User: My target is a barstar (barnase inhibitor) domain-containing protein from Mycobacterium, possibly just one domain of it.

Target sequence: MNLNEFVSQAGDHGPCVGIHPSAASPVVAPAGIELRTIDGSHTKTLDALFEAFAEAWHFPPWFGRNSHAFDDFMRDLETMVNTATGRPPAPAYLTYITDAHLILADQPEAFSWFASCMPFYRDYYRDEANPPAAFGLLLSAPPDQLNEVRDRWLAVGIAVATVTV

Starting 74-residue minibinder: EFLTRSERRRLRFLRYANYLSENPDTSPADIEEMRADVERFIRELEAADPGALGDVDREALALARRLLRILAER

This is the structural model for those sequences.
Amino acid sequence: MNLNEFVSQAGDHGPCVGIHPSAASPVVAPAGIELRTIDGSHTKTLDALFEAFAEAWHFPPWFGRNSHAFDDFMRDLETMVNTATGRPPAPAYLTYITDAHLILADQPEAFSWFASCMPFYRDYYRDEANPPAAFGLLLSAPPDQLNEVRDRWLAVGIAVATVTV
Amino acid sequence: EFLTRSERRRLRFLRYANYLSENPDTSPADIEEMRADVERFIRELEAADPGALGDVDREALALARRLLRILAER
């Protein structure tokens, strides 16, 4: 599916995690969508992953690098974006992680928790946020790593879409 | 476990109090960001039906009101 189709179905009941099979082109956000890009090589531990998300999504200096603080601010992206940029609530919030095979590579025991956050935050933005929004995670990796990335997410019960950008 | 809204806010407001204690020179912009967040939470809970508030909601609201006074003095 293309990126617009991915965002639309992720804002409903479709997969909210997508894999981009080509690393050849940068991902450009559709108009009005908030997109942030994270280098997966900076997400190898929970602490590094929390810092990478905090930098990408403008978490404030009192952000604690722990799972409860991460959960709190990930369910408040409209405020983070508004404080940093002045932009109003967006129809979608999309995180793009490159080298996604490296996500929690040094703390693999934490991956199931991080992965389970994605559908939970998608359901939050669809059902609880006001106004409602789509939420999604887009992944890329070197071609020889894409099957391993897909299998890793499927192994913890998270559906993955193939997304052409 | 994923926390409820009031459980999240209670922990966030405790983080504000701790940050202010450790950083006596916190910038006016950061103070205003905290105040706006605390005031928004108070308005949301005050607009809710009083009978719908549980113990955690009331604890978070009490902490938010105390923190608002602390922020006003900075």
């Amino acid at each position: 599916m293309n990126l617009n189709e991915f965002v639309s179905q992720a804002g409903d009941h479709g997969p909210c995690v997508g894999i981009h099979p080509s690393a050849a082109s940068p991902v450009v956000a559709p108009a009005g969508i908030e997109l942030r890009t994270i280098d997966g090589s900076h997400t190898k531990t929970l602490d590094a992953l929390f810092e990478a998300f905090a930098e990408a999504w403008h978490f404030p200096p009192w952000f604690g690098r722990n799972s409860h603080a991460f959960d709190d601010f990930m369910r408040d992206l409209e405020t983070m974006v508004n404080t940093a940029t002045g932009r109003p609530p967006a129809p979608a919030y999309l995180t793009y992680i490159t080298d996604a095979h490296l996500i929690l590579a040094d703390q693999p025991e934490a991956f199931s928790w991080f992965a389970s956050c994605m559908p939970f935050y998608r359901d939050y933005y669809r059902d609880e946020a006001n106004p409602p929004a789509a939420f999604g995670l887009l992944l890329s990796a070197p071609p020889d790593q894409l099957n391993e990335v897909r299998d890793r997410w499927l192994a913890v019960g998270i559906a993955v879409a193939t997304v052409t950008v | 476990e994923f926390l409820t809204r009031s459980e999240r806010r209670r922990l966030r407001f405790l983080r504000y109090a701790n940050y202010l204690s450790e950083n006596p020179d916190t910038s006016p912009a950061d103070i205003e960001e905290m105040r706006a967040d605390v005031e928004r939470f108070i308005r949301e809970l005050e607009a809710a039906d009083p009978g719908a508030l549980g113990d955690v909601d009331r604890e978070a609201l009490a902490l938010a009101r105390r923190l608002l006074r602390i922020l006003a003095e900075r």

What does the site look like?

Advisor: The target offers a loop around W62, acidic D71, D72 and D76 beside R75, and a hydrophobic patch at C117, F120 and Y121. All structures and binding effects here are computed, not measured. Each candidate makes substitutions in the working design, the best binder so far.

User: Suppose F2Y+Y19R+R40E were present. Would this be a poorer binder?

Advisor: Yes, much poorer by prediction. Binder F2 originally rests on the hydrophobic patch and Y19 on target P61 and W62, while R40 has no steady partner. Added polarity may spoil that packing, but no reliable pose emerges to show it.

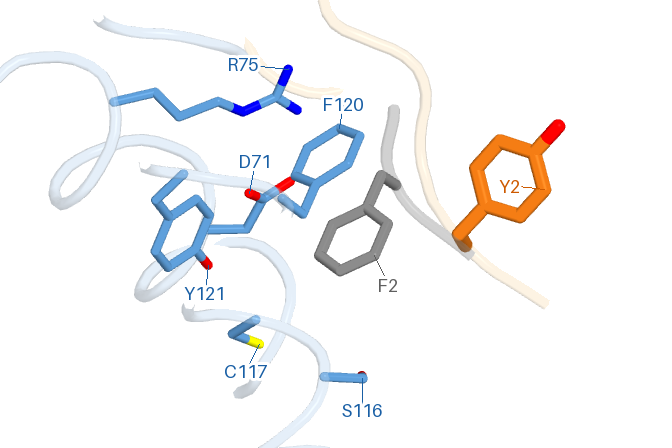
F2Y overlaid on the earlier pose near target C117, F120 and Y121, with the old side chain gray, the new orange and target residues blue. Dashes in these pictures mark polar contacts in a single prediction; the discussion ignores those that don't recur across predictions.

User: Is L3E+R15M+E33A worth pursuing for binding?

Advisor: No, it is predicted to bind worse. Binder position 3 loses its contact with target H68 and its backbone hydrogen bond to R75. M15 trades a salt bridge with target D72 for packing against F73, and A33 hardly reaches target W62. Any of these could contribute.

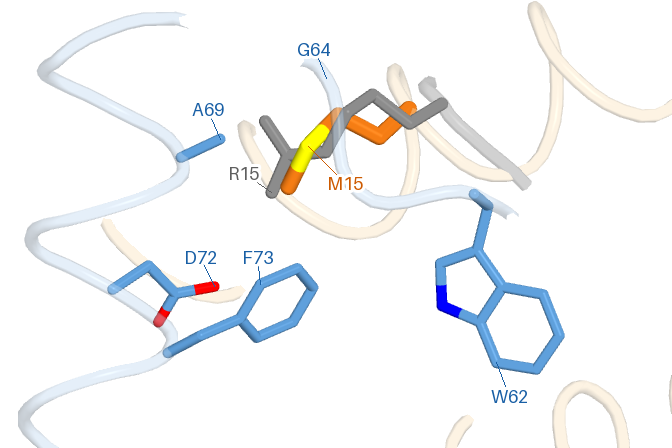
R15M beside target A69, D72 and F73.

User: Which way does E1H+F2L+R8I shift affinity?

Advisor: Sharply downward, in the model. Binder position 1 only grazes the target either way. L2 meets target D71 and F120 but leaves C117 and Y121, and I8 cannot keep arginine's salt bridge to target D72. A new hydrogen bond from binder R5 to target Y124 apparently fails to compensate.

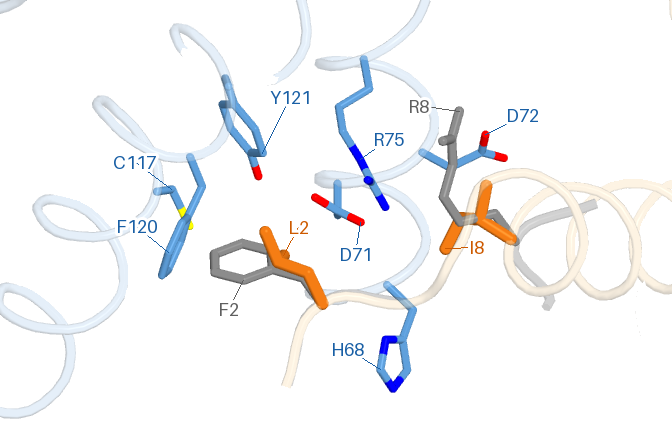
F2L+R8I near target D72, R75 and F120.

User: Does S21A+D30H+R40A make a better or a worse binder?

Advisor: Neither; predicted binding is comparable, so the starting design stays. On the binder's second helix, H30 keeps aspartate's contact with target W62 and adds P61. Binder positions 21 and 40 lack steady contacts before and after.

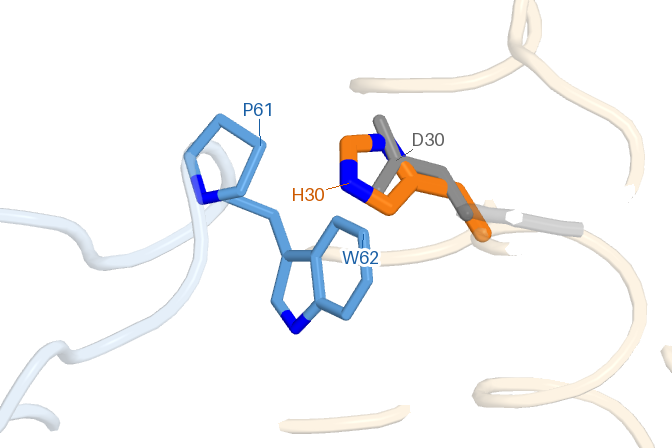
D30H beside target P61 and W62.

User: Would F2I+R8N+R9E make it poorer?

Advisor: Yes, predicted binding is far weaker, with no dependable pose. The binder loses the F2 ring and the R8 salt bridge, and gains an acid where R9 grazes target D76. Less positive charge plausibly suits this acidic surface badly.

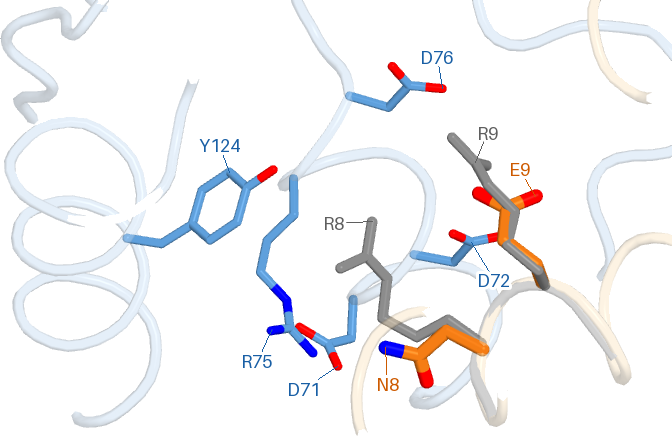
R8N+R9E overlaid on the earlier pose near target D72, R75 and D76.

User: Is Y16F+E33Q+L68A worth pursuing?

Advisor: Yes, it is predicted to bind better and becomes the working design. Binder positions 16 and 33 still lie against target W62, and neutral Q33 also reaches target T83; binder position 68 remains outside the interface. R8 gains target D71, while F2 loses target Y121 and R15 loses target A69 and D72. Shedding a hydroxyl and a charge may suit the tryptophan's surroundings, though no substitution is isolated.

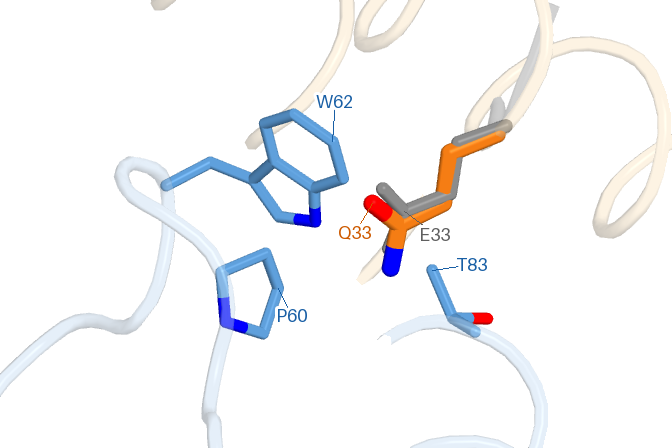
E33Q near target W62 and T83.

User: Predict how R15S+L71V+E73A shifts affinity.

Advisor: Upward; computed affinity rises, and this candidate becomes the working design. Binder R15 hydrogen-bonds to the backbone of target W62, whereas S15 only brushes that residue. Binder positions 71 and 73 have no steady partners either way, so the contacts don't explain the gain.

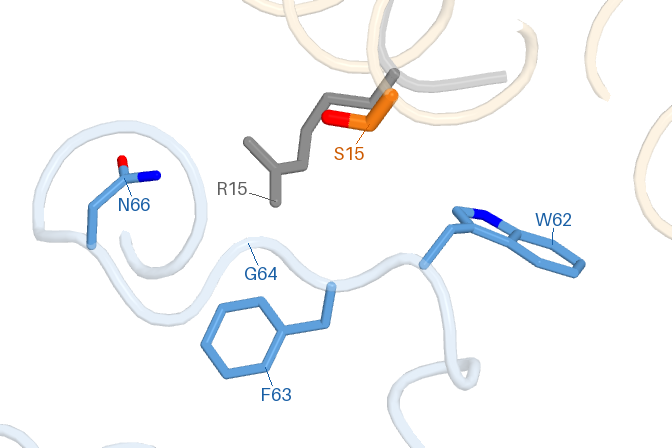
R15S near target W62 and G64.

User: Is F2L+D30I+M34L better or worse?

Advisor: Much worse, as predicted. Binder F2 touches target D71, C117 and F120, but L2 keeps only F120. I30 and L34 preserve contact with target W62, and I30 adds target P61, so the missing ring is the likeliest cause.

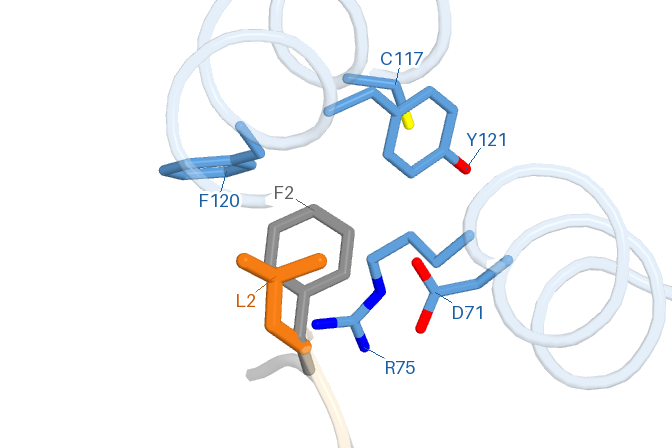
F2L near target D71, C117 and F120.

User: Suppose E1D+R8E+R12A were present. Would binding suffer?

Advisor: Yes, severely in the prediction, which settles on no clear pose. Binder E1 has no steady partner, but R8 forms a salt bridge with target D72, and R12 with target D72 and D76. Reversing one charge and removing the other probably turns attraction into repulsion.

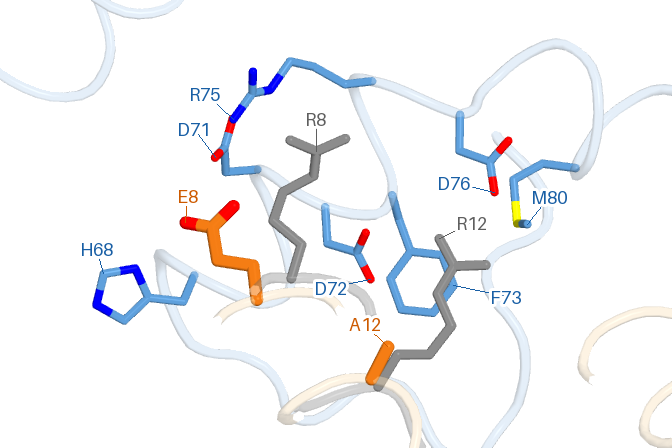
R8E+R12A overlaid on the earlier pose near target D72, F73 and D76.

User: Is D30H+A36R+R40E worth pursuing?

Advisor: Not for binding, which is predicted to stay about the same. Binder H30 again adds target P61, previously idle position 36 hydrogen-bonds to target N82, and position 40 loses a glancing touch with target T79. Extra contacts need not help, and the working design stands.

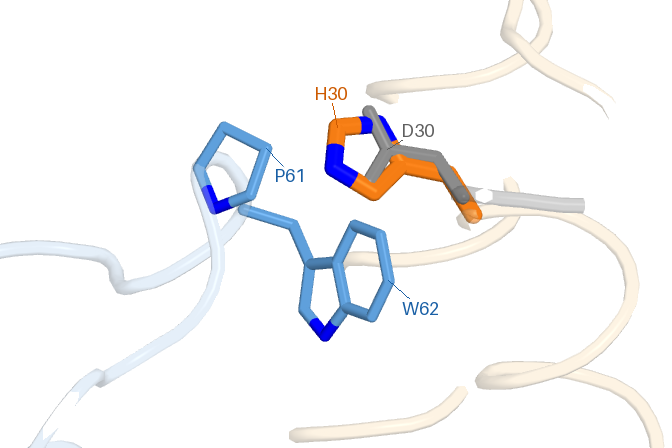
D30H next to target P61 and W62.

User: Which way does F2S+Q33R+M34Y move affinity?

Advisor: Steeply downward, by prediction. Small, polar S2 leaves the hydrophobic patch, and R33 keeps target T83 but loses W62. Y34 adds target P60 and T83 to methionine's contact with W62, yet binder D30 loses that tryptophan. The lost packing seems to outweigh the new.

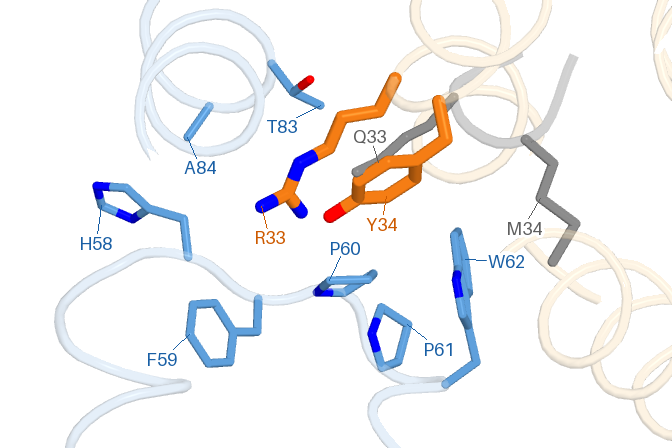
Q33R+M34Y near target P60, W62 and T83.

User: Assess S15F+F16M: better or worse?

Advisor: Better in the model, making it the working design. Where binder S15 only skims target W62, F15 rests on target G64, whose lack of a side chain may let a ring approach the backbone. M16 keeps phenylalanine's contact with target W62, and binder L11 regains target H68. Either substitution could be responsible.

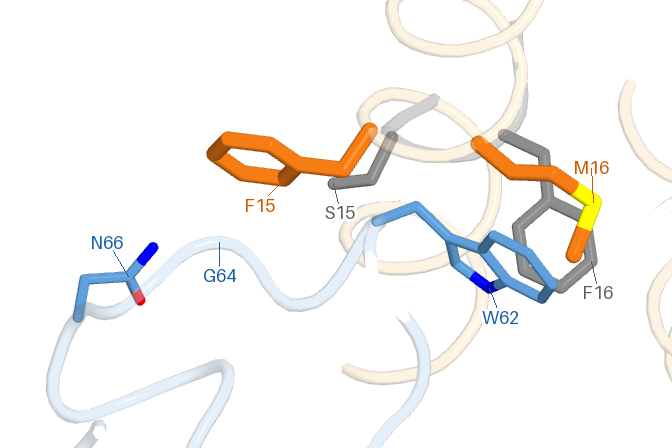
S15F+F16M near target W62, G64 and N66.

User: Would M16W+D30Y+Q33Y make a poorer binder?

Advisor: Yes, a far poorer one is predicted. All three original side chains touch target W62. Three bulky aromatics may overcrowd it, although there is no trustworthy pose to check.

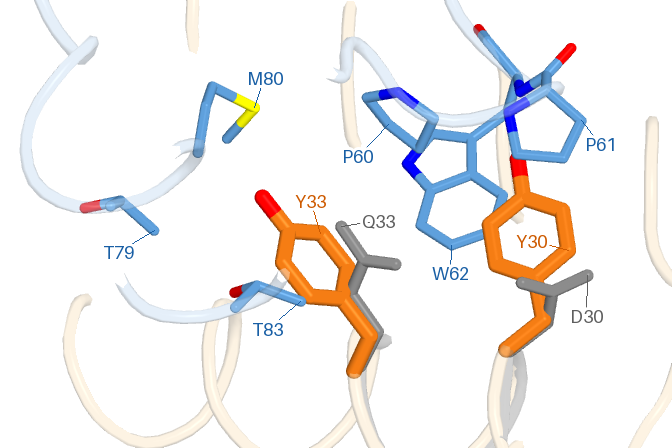
D30Y+Q33Y overlaid on the earlier pose near target P61, W62 and T83.

User: Does F15P+M16Q+D30F merit pursuing?

Advisor: No, expected binding is much worse, and its placement is uncertain. The replaced residues contact target G64 and W62. Proline may disrupt the binder's first helix, while glutamine offers the tryptophan a more polar partner.

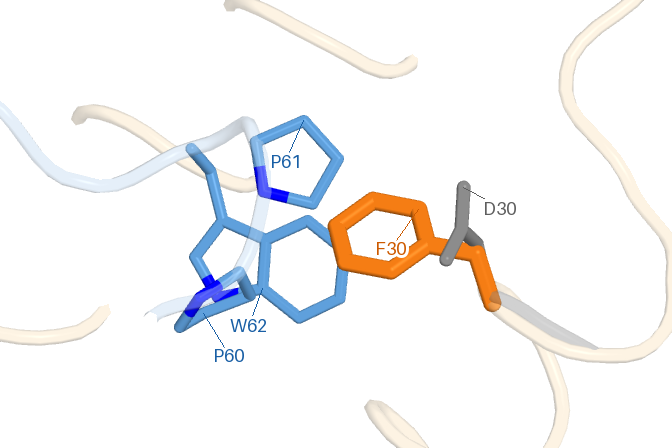
D30F overlaid on the earlier pose near target P60, P61 and W62.

User: Where does R8D+F15L+D30M take affinity?

Advisor: Far down, as computed. Binder D8 pairs with target R75 but puts negative charge beside target D72, arginine's former partner, and binder L3 loses its backbone bond to R75. L15 only grazes target G64, while M30 adds target P61. Repulsion and looser packing may both matter.

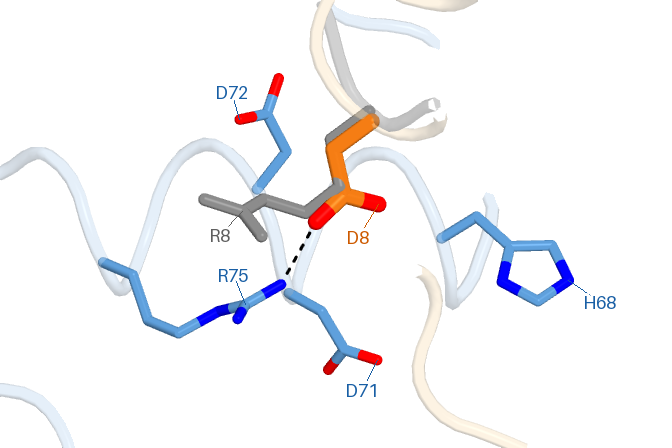
R8D near target D71, D72 and R75.

User: Does R5M+R8W give a better or worse binder?

Advisor: A much worse one, in the prediction. Binder W8 still touches target D72 and R75, but the salt bridge and L3's backbone bond vanish. Previously unengaged position 5 reaches target Y124, and binder R40 pairs with target D76. These gains apparently cannot replace what R8 supplies.

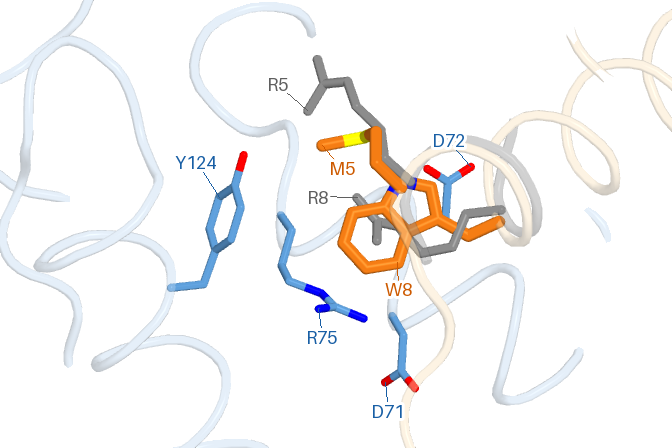
R5M+R8W near target D72, R75 and Y124.

User: Suppose F2V+L3N+F15K were present. Would it be poorer?

Advisor: Yes, modelled binding is far weaker. Binder positions 2 and 3 lose all steady contacts, including the hydrophobic patch and target H68 and R75, which suggests the N-terminal loop lets go. K15 scarcely reaches target G64, where the ring had rested.

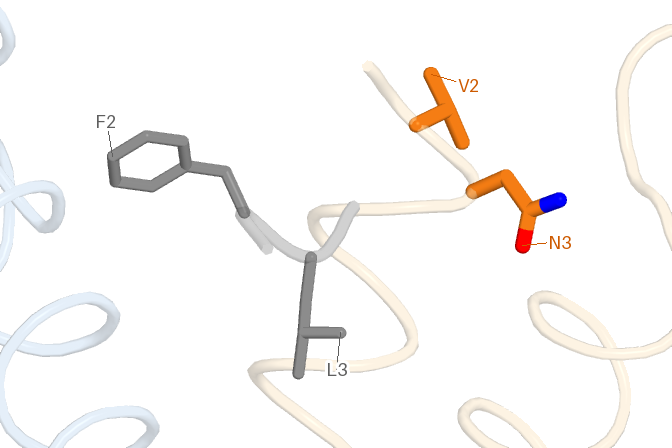
F2V+L3N with the old binder overlaid on the new pose and no target residue near enough to draw.

User: Which design comes out best, and what does this target want?

Advisor: The working design carrying R15F+Y16M+E33Q+L68A+L71V+E73A relative to the start. It is predicted to bind far better, with a confidently modelled interface.

Final sequence: EFLTRSERRRLRFLFMANYLSENPDTSPADIEQMRADVERFIRELEAADPGALGDVDREALALARRLARIVAAR

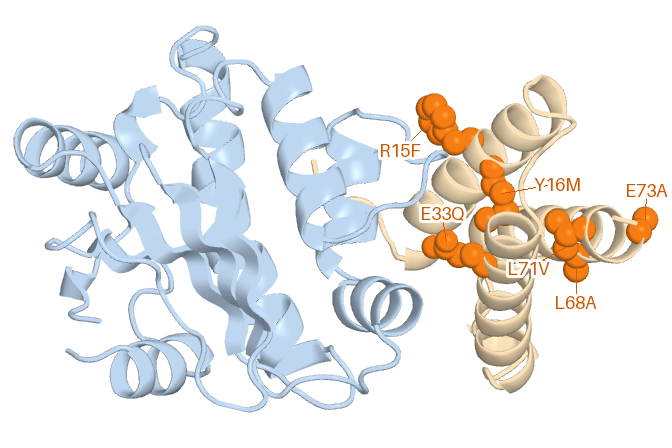
The final complex, with the target pale blue, the binder pale orange and side chains that differ from the start as orange spheres.

The predictions favor phenylalanine at binder position 2 against target C117 and F120, with L3 touching target H68 and bonding through its backbone to R75. They favor arginines at binder positions 8, 9 and 12, facing target D72 and D76. Every candidate replacing F2 or R8 fares far worse, though always alongside other substitutions.

At the target loop, they favor hydrophobic F15 on target G64, with flexible M16 and M34, aromatic Y19 and neutral Q33 around target W62. Binder position 30 tolerates aspartate or histidine. They disfavor acids facing the acidic patch, proline within the first helix, and several large aromatics added together around target W62.